Target: methylated-DNA--[protein]-cysteine S-methyltransferase from Corynebacterium.

Target sequence: MTHVYLLDSPLGRLGLAGTDQALTQLALPGDELPADATPGTTPLMEEAARQLRAYFAGSPQPFDVPLDYSGQPPFTAAVLCELARVGYGEKLSYGQLAARAGHPAAVRAVGNACARNRLPLFVPCHRVVRSDGSPGNYRGGLTAKRWLLELEAGRGTQTGPAAV

Starting binder sequence: MRPDIKVLFEQYFRYVRRLLRRGAINKREVRRAYREFYLVLRRKYGRDARTFKFYFRVYIKYLLRA

Backbone model:
Amino acid sequence: MTHVYLLDSPLGRLGLAGTDQALTQLALPGDELPADATPGTTPLMEEAARQLRAYFAGSPQPFDVPLDYSGQPPFTAAVLCELARVGYGEKLSYGQLAARAGHPAAVRAVGNACARNRLPLFVPCHRVVRSDGSPGNYRGGLTAKRWLLELEAGRGTQTGPAAV
Amino acid sequence: MRPDIKVLFEQYFRYVRRLLRRGAINKREVRRAYREFYLVLRRKYGRDARTFKFYFRVYIKYLLRA
Repeated sequence: MTHVYLLDSPLGRLGLAGTDQALTQLALPGDELPADATPGTTPLMEEAARQLRAYFAGSPQPFDVPLDYSGQPPFTAAVLCELARVGYGEKLSYGQLAARAGHPAAVRAVGNACARNRLPLFVPCHRVVRSDGSPGNYRGGLTAKRWLLELEAGRGTQTGPAAV
Repeated sequence: MRPDIKVLFEQYFRYVRRLLRRGAINKREVRRAYREFYLVLRRKYGRDARTFKFYFRVYIKYLLRA
């Protein structure tokens, strides 16, 4: 049974979706919630919510909960698995991620895979930037992406981008 | 072997280990949790999940000795 739990964050209201076995989605403000989910939590989702709150409070500890990549094409899943290894405060170019995923020529396809990420933060697509250091696109918007990068660089504010 | 299945399996192992260490589940519940997880993997991934049957046995054995 997939459940959805709403929580407040510096990015706004988030929708956390999951089962007893894994997280299935983190909906950013503006994303649609899963149509088939029922309100509620599982112990796994409560642990994930605790990790999210710690992250927004400035904890550098990596997220460590099971993530469900099912329904993603194998290339997309491989890219997202490599992306999940990019640590707190680290940044990677799209080209570097393509090389780590075993497809160094596939930079545009890697960008598309990042855009398909249904588990932002847990799979840190905000940590992938252009080779010139500019942020590139982000499903949550560039203001949110910049805010997350500043938080991880130790320059974060206590107020989120939604308070601006 | 699909890297996404391997990662999910390893994450689930660490999650169950944390629950056991915290006393949030007992050893009987570990066996039940892994059986259900394996059945979910087989339903979603079919033959690709079958390669993990040996790893389930090894990791369950490790968890239950801790």

Nothing here is measured in a lab: every structure and every outcome is a computed prediction.

## Mutant 1: R14Q and Y15T

Q: On the binder's first helix, R14 lies against target D64 and forms a salt bridge with it. Y15 packs against target L44 and P66 and hydrogen-bonds to the L44 backbone. Is R14Q with Y15T predicted to be better, worse or a tie?

A: Far worse, with no reliable binding pose. Losing a charge and a broad aromatic ring could each matter, and this mutant cannot separate them. The starting design remains the current lead.

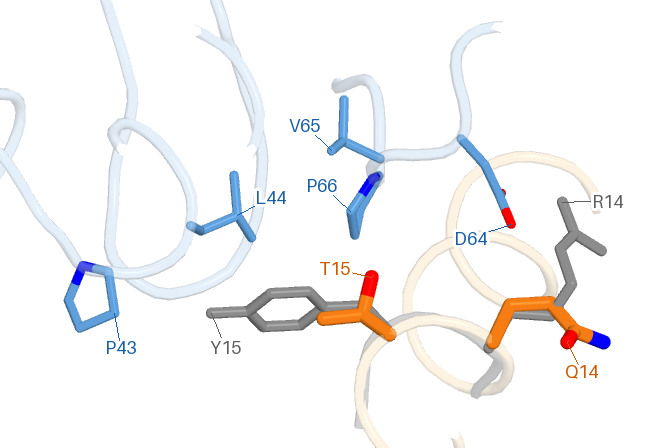
R14Q and Y15T overlaid on the lead's pose near target L44, D64 and P66, with old side chains gray, new ones orange and target residues blue. Only one of the repeated predictions is pictured each time, with dashes for its possible hydrogen bonds; the text goes by what most predictions agree on, which may be fewer bonds.

## Mutant 2: R18F and R22Q

Q: Further along that helix, R18 makes a salt bridge and a backbone hydrogen bond with target D64. R22 pairs with target E47 but also sits near the target's positive R50. Can R18F with R22Q be expected to benefit binding?

A: No, it is predicted to be highly detrimental, and the binder's placement becomes uncertain. Neither new side chain can form a salt bridge, which may be the cause.

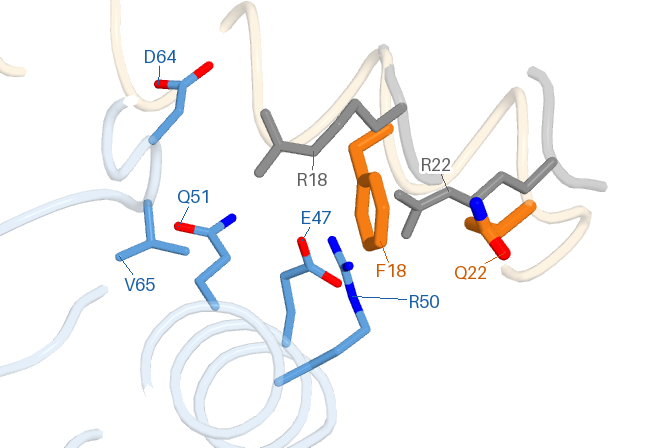
R18F and R22Q overlaid on the lead's pose near target E47, R50 and D64.

## Mutant 3: R22N

Q: Binder R22 has both an opposite charge, target E47, and a like charge, target R50, nearby. Is R22N alone likely to hurt the interaction?

A: Yes, it likely hurts a great deal, and no dependable pose emerges. Asparagine is short and neutral, so the lost attraction to this acidic part of the target may outweigh any relief from R50.

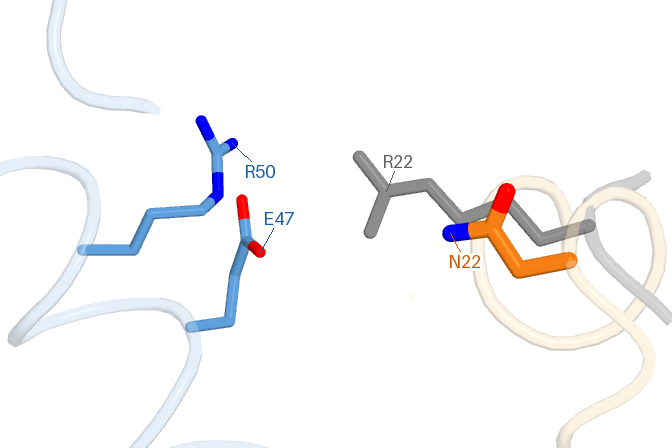
R22N overlaid on the lead's pose beside target E47 and R50.

## Mutant 4: K44Y

Q: On the binder's second helix, K44 forms a salt bridge with target D68 and rests against target S70. How would you tag the prediction for K44Y: better, worse or tie?

A: Far worse. The complex is no longer modelled with confidence. A bulky, neutral ring is probably a poor substitute for a flexible chain that brings a positive charge to D68.

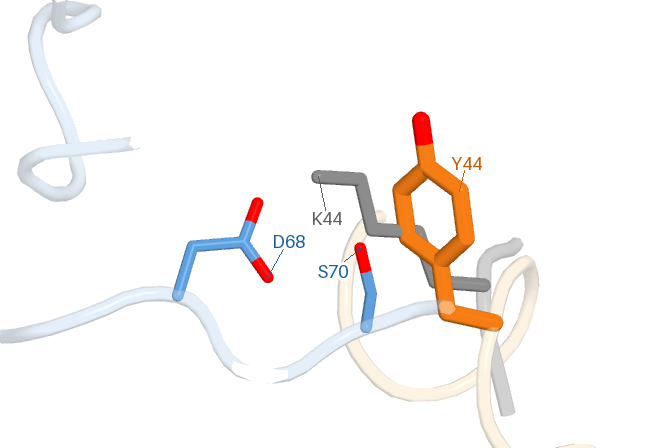
K44Y with target D68 and S70.

## Mutant 5: F9L

Q: F9, on the binder's first helix, makes no lasting contact with the target. Can F9L be regarded as beneficial for predicted binding?

A: Yes, it is beneficial, and this mutant becomes the current lead. L9 also stays clear of the target, but binder K44 gains a hydrogen bond to target S70. Meanwhile, binder V7, R14 and V40 lose their packing against target C81, D64 and Q21, respectively. A smaller hydrophobic side chain may let the helices settle differently, though the contacts do not fully explain the gain.

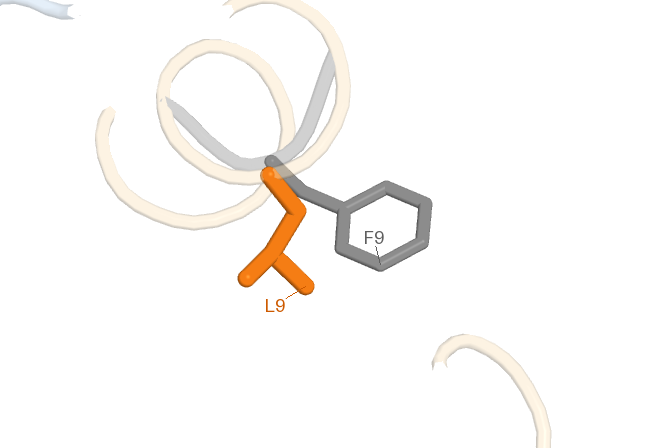
F9L, with no target residue close enough to draw.

## Mutant 6: E36R and Y55L

Q: E36, on the binder's second helix, only grazes target Q21. Y55, on the third helix, has no persistent target contact. Would you expect E36R with Y55L to hurt the interaction?

A: No, it should actually help, and by a large margin. Both swaps join F9L in the current lead. R36 still just brushes Q21 and L55 stays off the interface, so direct contacts offer no explanation. A more positive binder might suit this acidic surface, or the fold might benefit, but neither swap can take the credit alone.

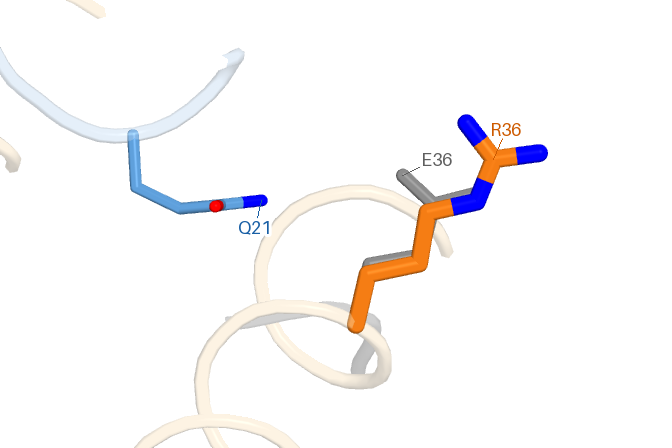
E36R beside target Q21.

## Mutant 7: V30I and F56M

Q: Binder V30, on the second helix, and F56, on the third, have no regular contact with the target. Which tag fits the prediction for V30I with F56M: better, worse or tie?

A: Worse, so the current lead stays. Neither new residue engages the target, yet the lead's hydrogen bond from binder R2 to the target Q72 backbone disappears. Altered packing within the binder may shift how its N-terminus is presented.

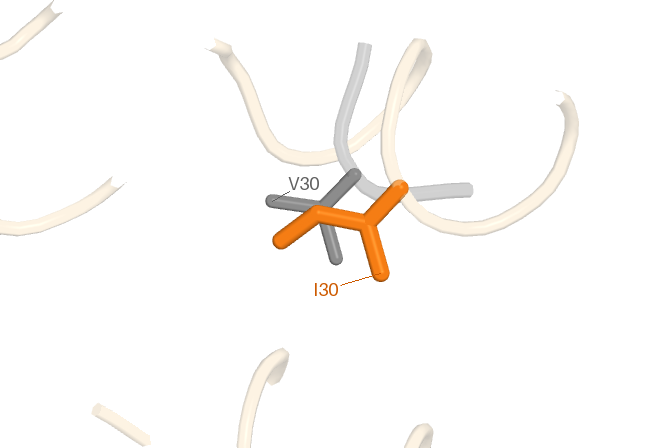
V30I, with no target residue near enough to show.

## Mutant 8: R2Q

Q: R2, in the binder's N-terminal loop, hydrogen-bonds to the backbone of target Q72. Can R2Q be expected to improve engagement?

A: No, it is predicted to be detrimental. Q2 keeps no stable hold on the target. Glutamine can donate hydrogen bonds too, but it may lack the reach or charge to sustain this one.

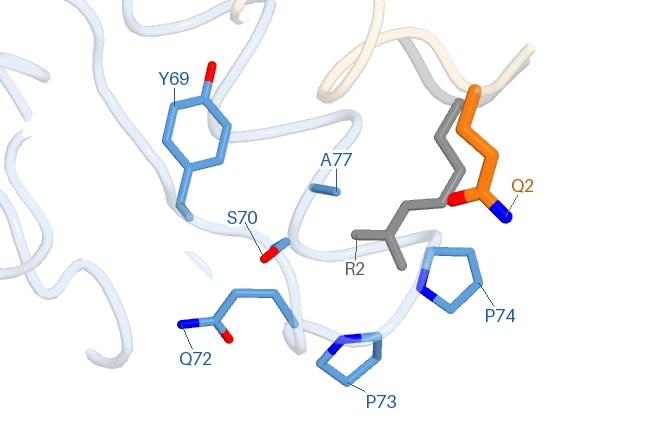
R2Q near target S70, Q72 and P73.

## Mutant 9: Q11Y and R18E

Q: On the binder's first helix, Q11 packs against target V65 and P66 and hydrogen-bonds to the L67 backbone. R18 holds target D64 through both side chain and backbone. Is Q11Y with R18E likely to hurt binding?

A: Yes, it likely hurts severely, leaving no trustworthy pose. Glutamate would put a negative charge beside D64, while tyrosine may be too large to reproduce glutamine's fit along the loop. Either could be responsible.

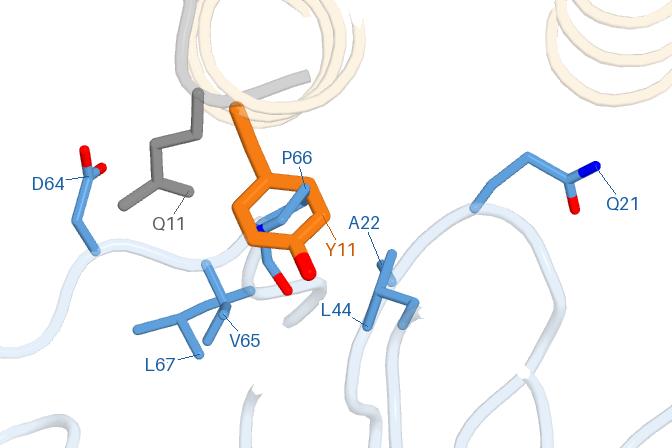
Q11Y overlaid on the lead's pose near target V65, P66 and L67.

## Mutant 10: R18P and K44R

Q: Binder R18 pairs with target D64, while binder K44 pairs with target D68 and hydrogen-bonds to S70. Is R18P with K44R predicted to be better, worse or a tie?

A: Far worse, and the binding pose is unresolved. Proline removes the charge and tends to disrupt a helix, making it the likelier suspect. K44R keeps its charge, but its own effect cannot be read here.

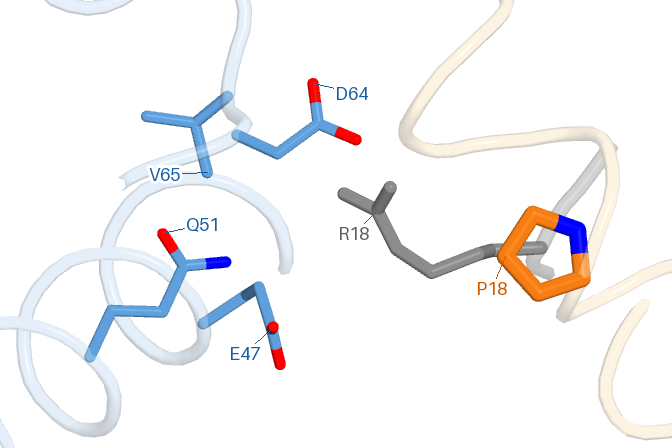
R18P overlaid on the lead's pose near target D64 and V65.

## Mutant 11: R18M and R22Y

Q: Binder R18 still grips target D64. In the current lead, binder R22 sits near target R50 without a steady salt bridge to E47. Can R18M with R22Y be regarded as beneficial in the prediction?

A: No, it is strongly detrimental, and no convincing pose remains. Methionine is long and suits a helix, but it cannot pair with aspartate. Removing two positive charges plausibly costs too much, though their shares are unknown.

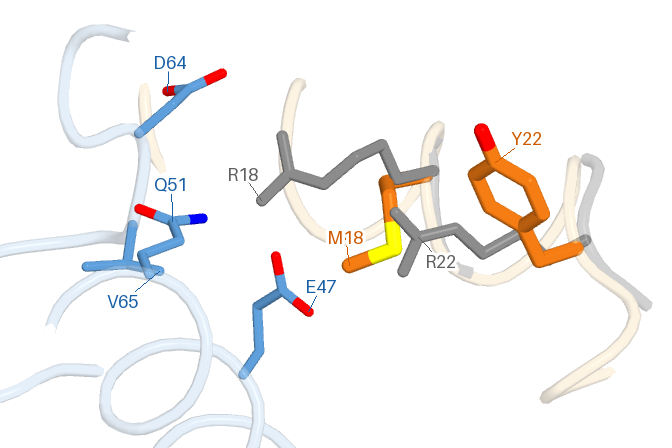
R18M and R22Y overlaid on the lead's pose near target E47, Q51 and D64.

## Mutant 12: V7T and Y12M

Q: On the binder's first helix, V7 makes only glancing contact with target C81, and Y12 packs against target Q21 and P66. Do you expect V7T with Y12M to harm the interaction?

A: Yes, the predicted harm is large, and the binder has no assured placement. Aromatic rings pack well against proline, so Y12 may be the greater loss. Making position 7 polar could also contribute.

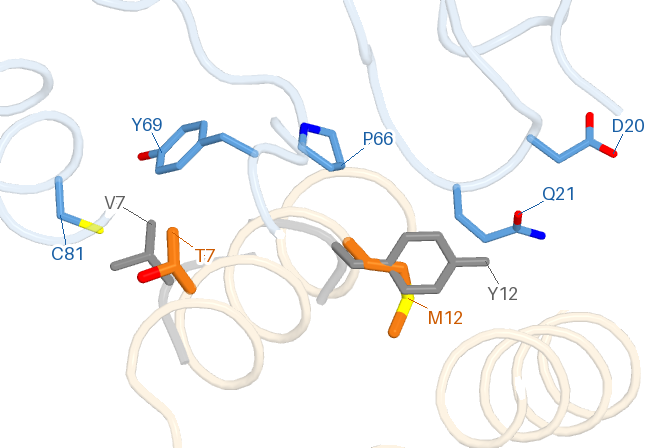
V7T and Y12M overlaid on the lead's pose near target Q21, P66 and C81.

## Mutant 13: Y15F and R36M

Q: Binder Y15 packs against target L44 and P66 and hydrogen-bonds to the L44 backbone. Binder R36 lightly touches target Q21. How would you tag the prediction for Y15F with R36M: better, worse or tie?

A: Tie, so the current lead is kept. F15 loses the hydrogen bond but packs against target P43 and E47 as well as L44 and P66. M36 only skims Q21. Unless the swaps offset each other, the ring at 15 seems to matter more than its hydroxyl, and position 36 needs no positive charge.

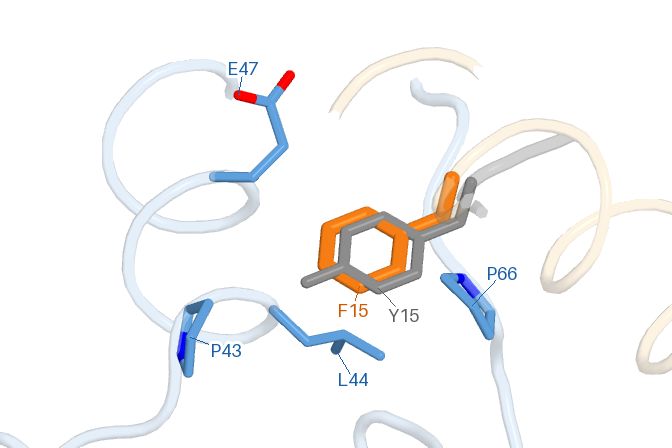
Y15F among target P43, L44, E47 and P66.

## Mutant 14: R14H

Q: Binder R14 forms a salt bridge with target D64. Can R14H be expected to benefit engagement?

A: No, it is predicted to be detrimental. H14 has no sustained contact with the target. Histidine is shorter and mostly neutral at physiological pH, which probably explains the lost pairing.

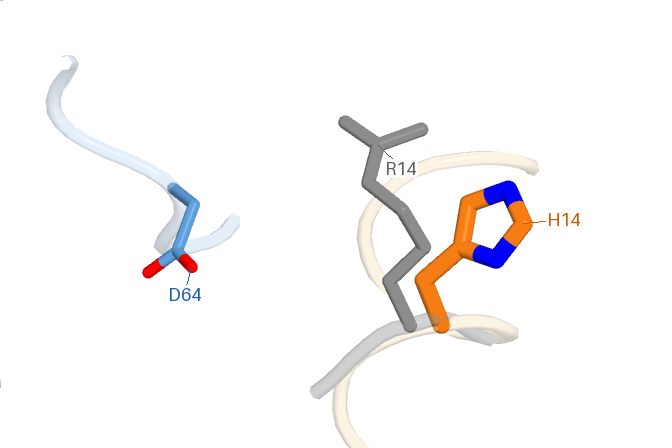
R14H beside target D64.

## Mutant 15: R14Q

Q: Consider the same salt bridge between binder R14 and target D64. Is R14Q, this time on its own, likely to hurt the interaction?

A: Yes, it likely hurts greatly, and no credible pose is found. Both replacements suggest that D64 needs a charged partner here, though the contacts do not explain why glutamine fares worse than histidine. This swap may also be enough to account for mutant 1.

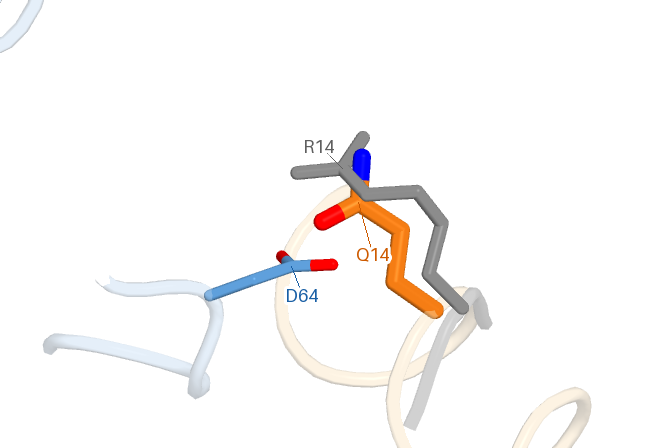
R14Q overlaid on the lead's pose beside target D64.

## Mutant 16: R2H and Y12D

Q: Binder R2 hydrogen-bonds to the target Q72 backbone, and binder Y12 lies against target Q21 and P66. Is the prediction for R2H with Y12D better, worse or a tie?

A: Far worse, with the pose in doubt. Aspartate gives up the ring and brings a negative charge near target D20, while histidine may fall short of Q72. The two effects cannot be separated.

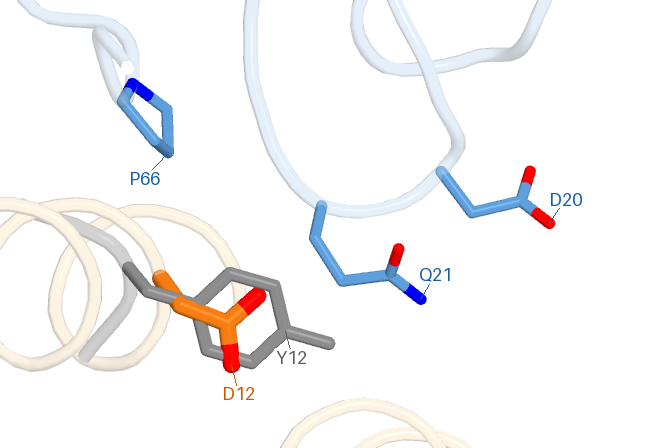
Y12D overlaid on the lead's pose near target D20, Q21 and P66.

## Mutant 17: R22W and K44L

Q: Binder R22 lies near target R50, and binder K44 engages target D68 and S70. Can R22W with K44L be regarded as beneficial for predicted binding?

A: No, it is highly detrimental, and the complex cannot be confidently modelled. Leucine offers neither a salt bridge nor a side-chain hydrogen bond, and tryptophan removes another charge. Both positions already fare badly with single neutral swaps, so both may contribute.

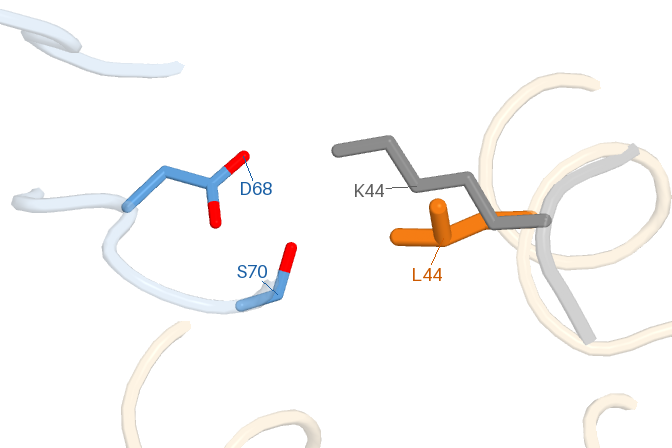
K44L overlaid on the lead's pose beside target D68 and S70.

## What the predictions favor

The best design is mutant 6, carrying F9L, E36R and Y55L. It is predicted to bind far better than the start, with a confidently modelled interface.

Final binder sequence: MRPDIKVLLEQYFRYVRRLLRRGAINKREVRRAYRRFYLVLRRKYGRDARTFKFLFRVYIKYLLRA

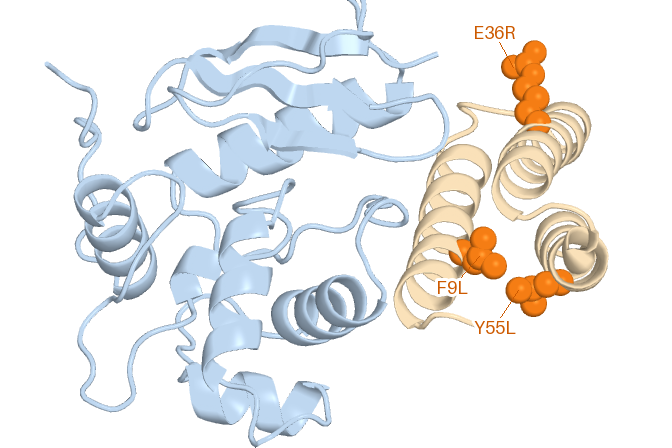
The final complex, with the target pale blue, the binder pale orange and the side chains that differ from the start as orange spheres.

The predictions favor long, positive side chains facing the target's acidic residues: binder R14 and R18 at D64, and K44 at D68 and S70. They also favor keeping R22 despite the nearby target R50, and R2 for the target Q72 backbone. Single swaps support positions 2, 14, 22 and 44, whereas R18 is only ever changed alongside another residue.

Around target P66, the modelled interface relies on packing from binder L8, Q11, Y12 and Y15, with Q11 also bonding to the target L67 backbone. Paired swaps suggest keeping glutamine at 11, tyrosine at 12, and tyrosine or phenylalanine at 15. Binder D4 against target Y69 and A77, and binder F37 against target Q21, complete the interface but are untested.

The predicted gains come from positions with little or no target contact, although the swaps at 30 and 56 show that such changes can also cost. Above all, the predictions argue against neutralizing or reversing the interface's positive charges, placing proline in the first helix, or removing the aromatic rings beside target P66.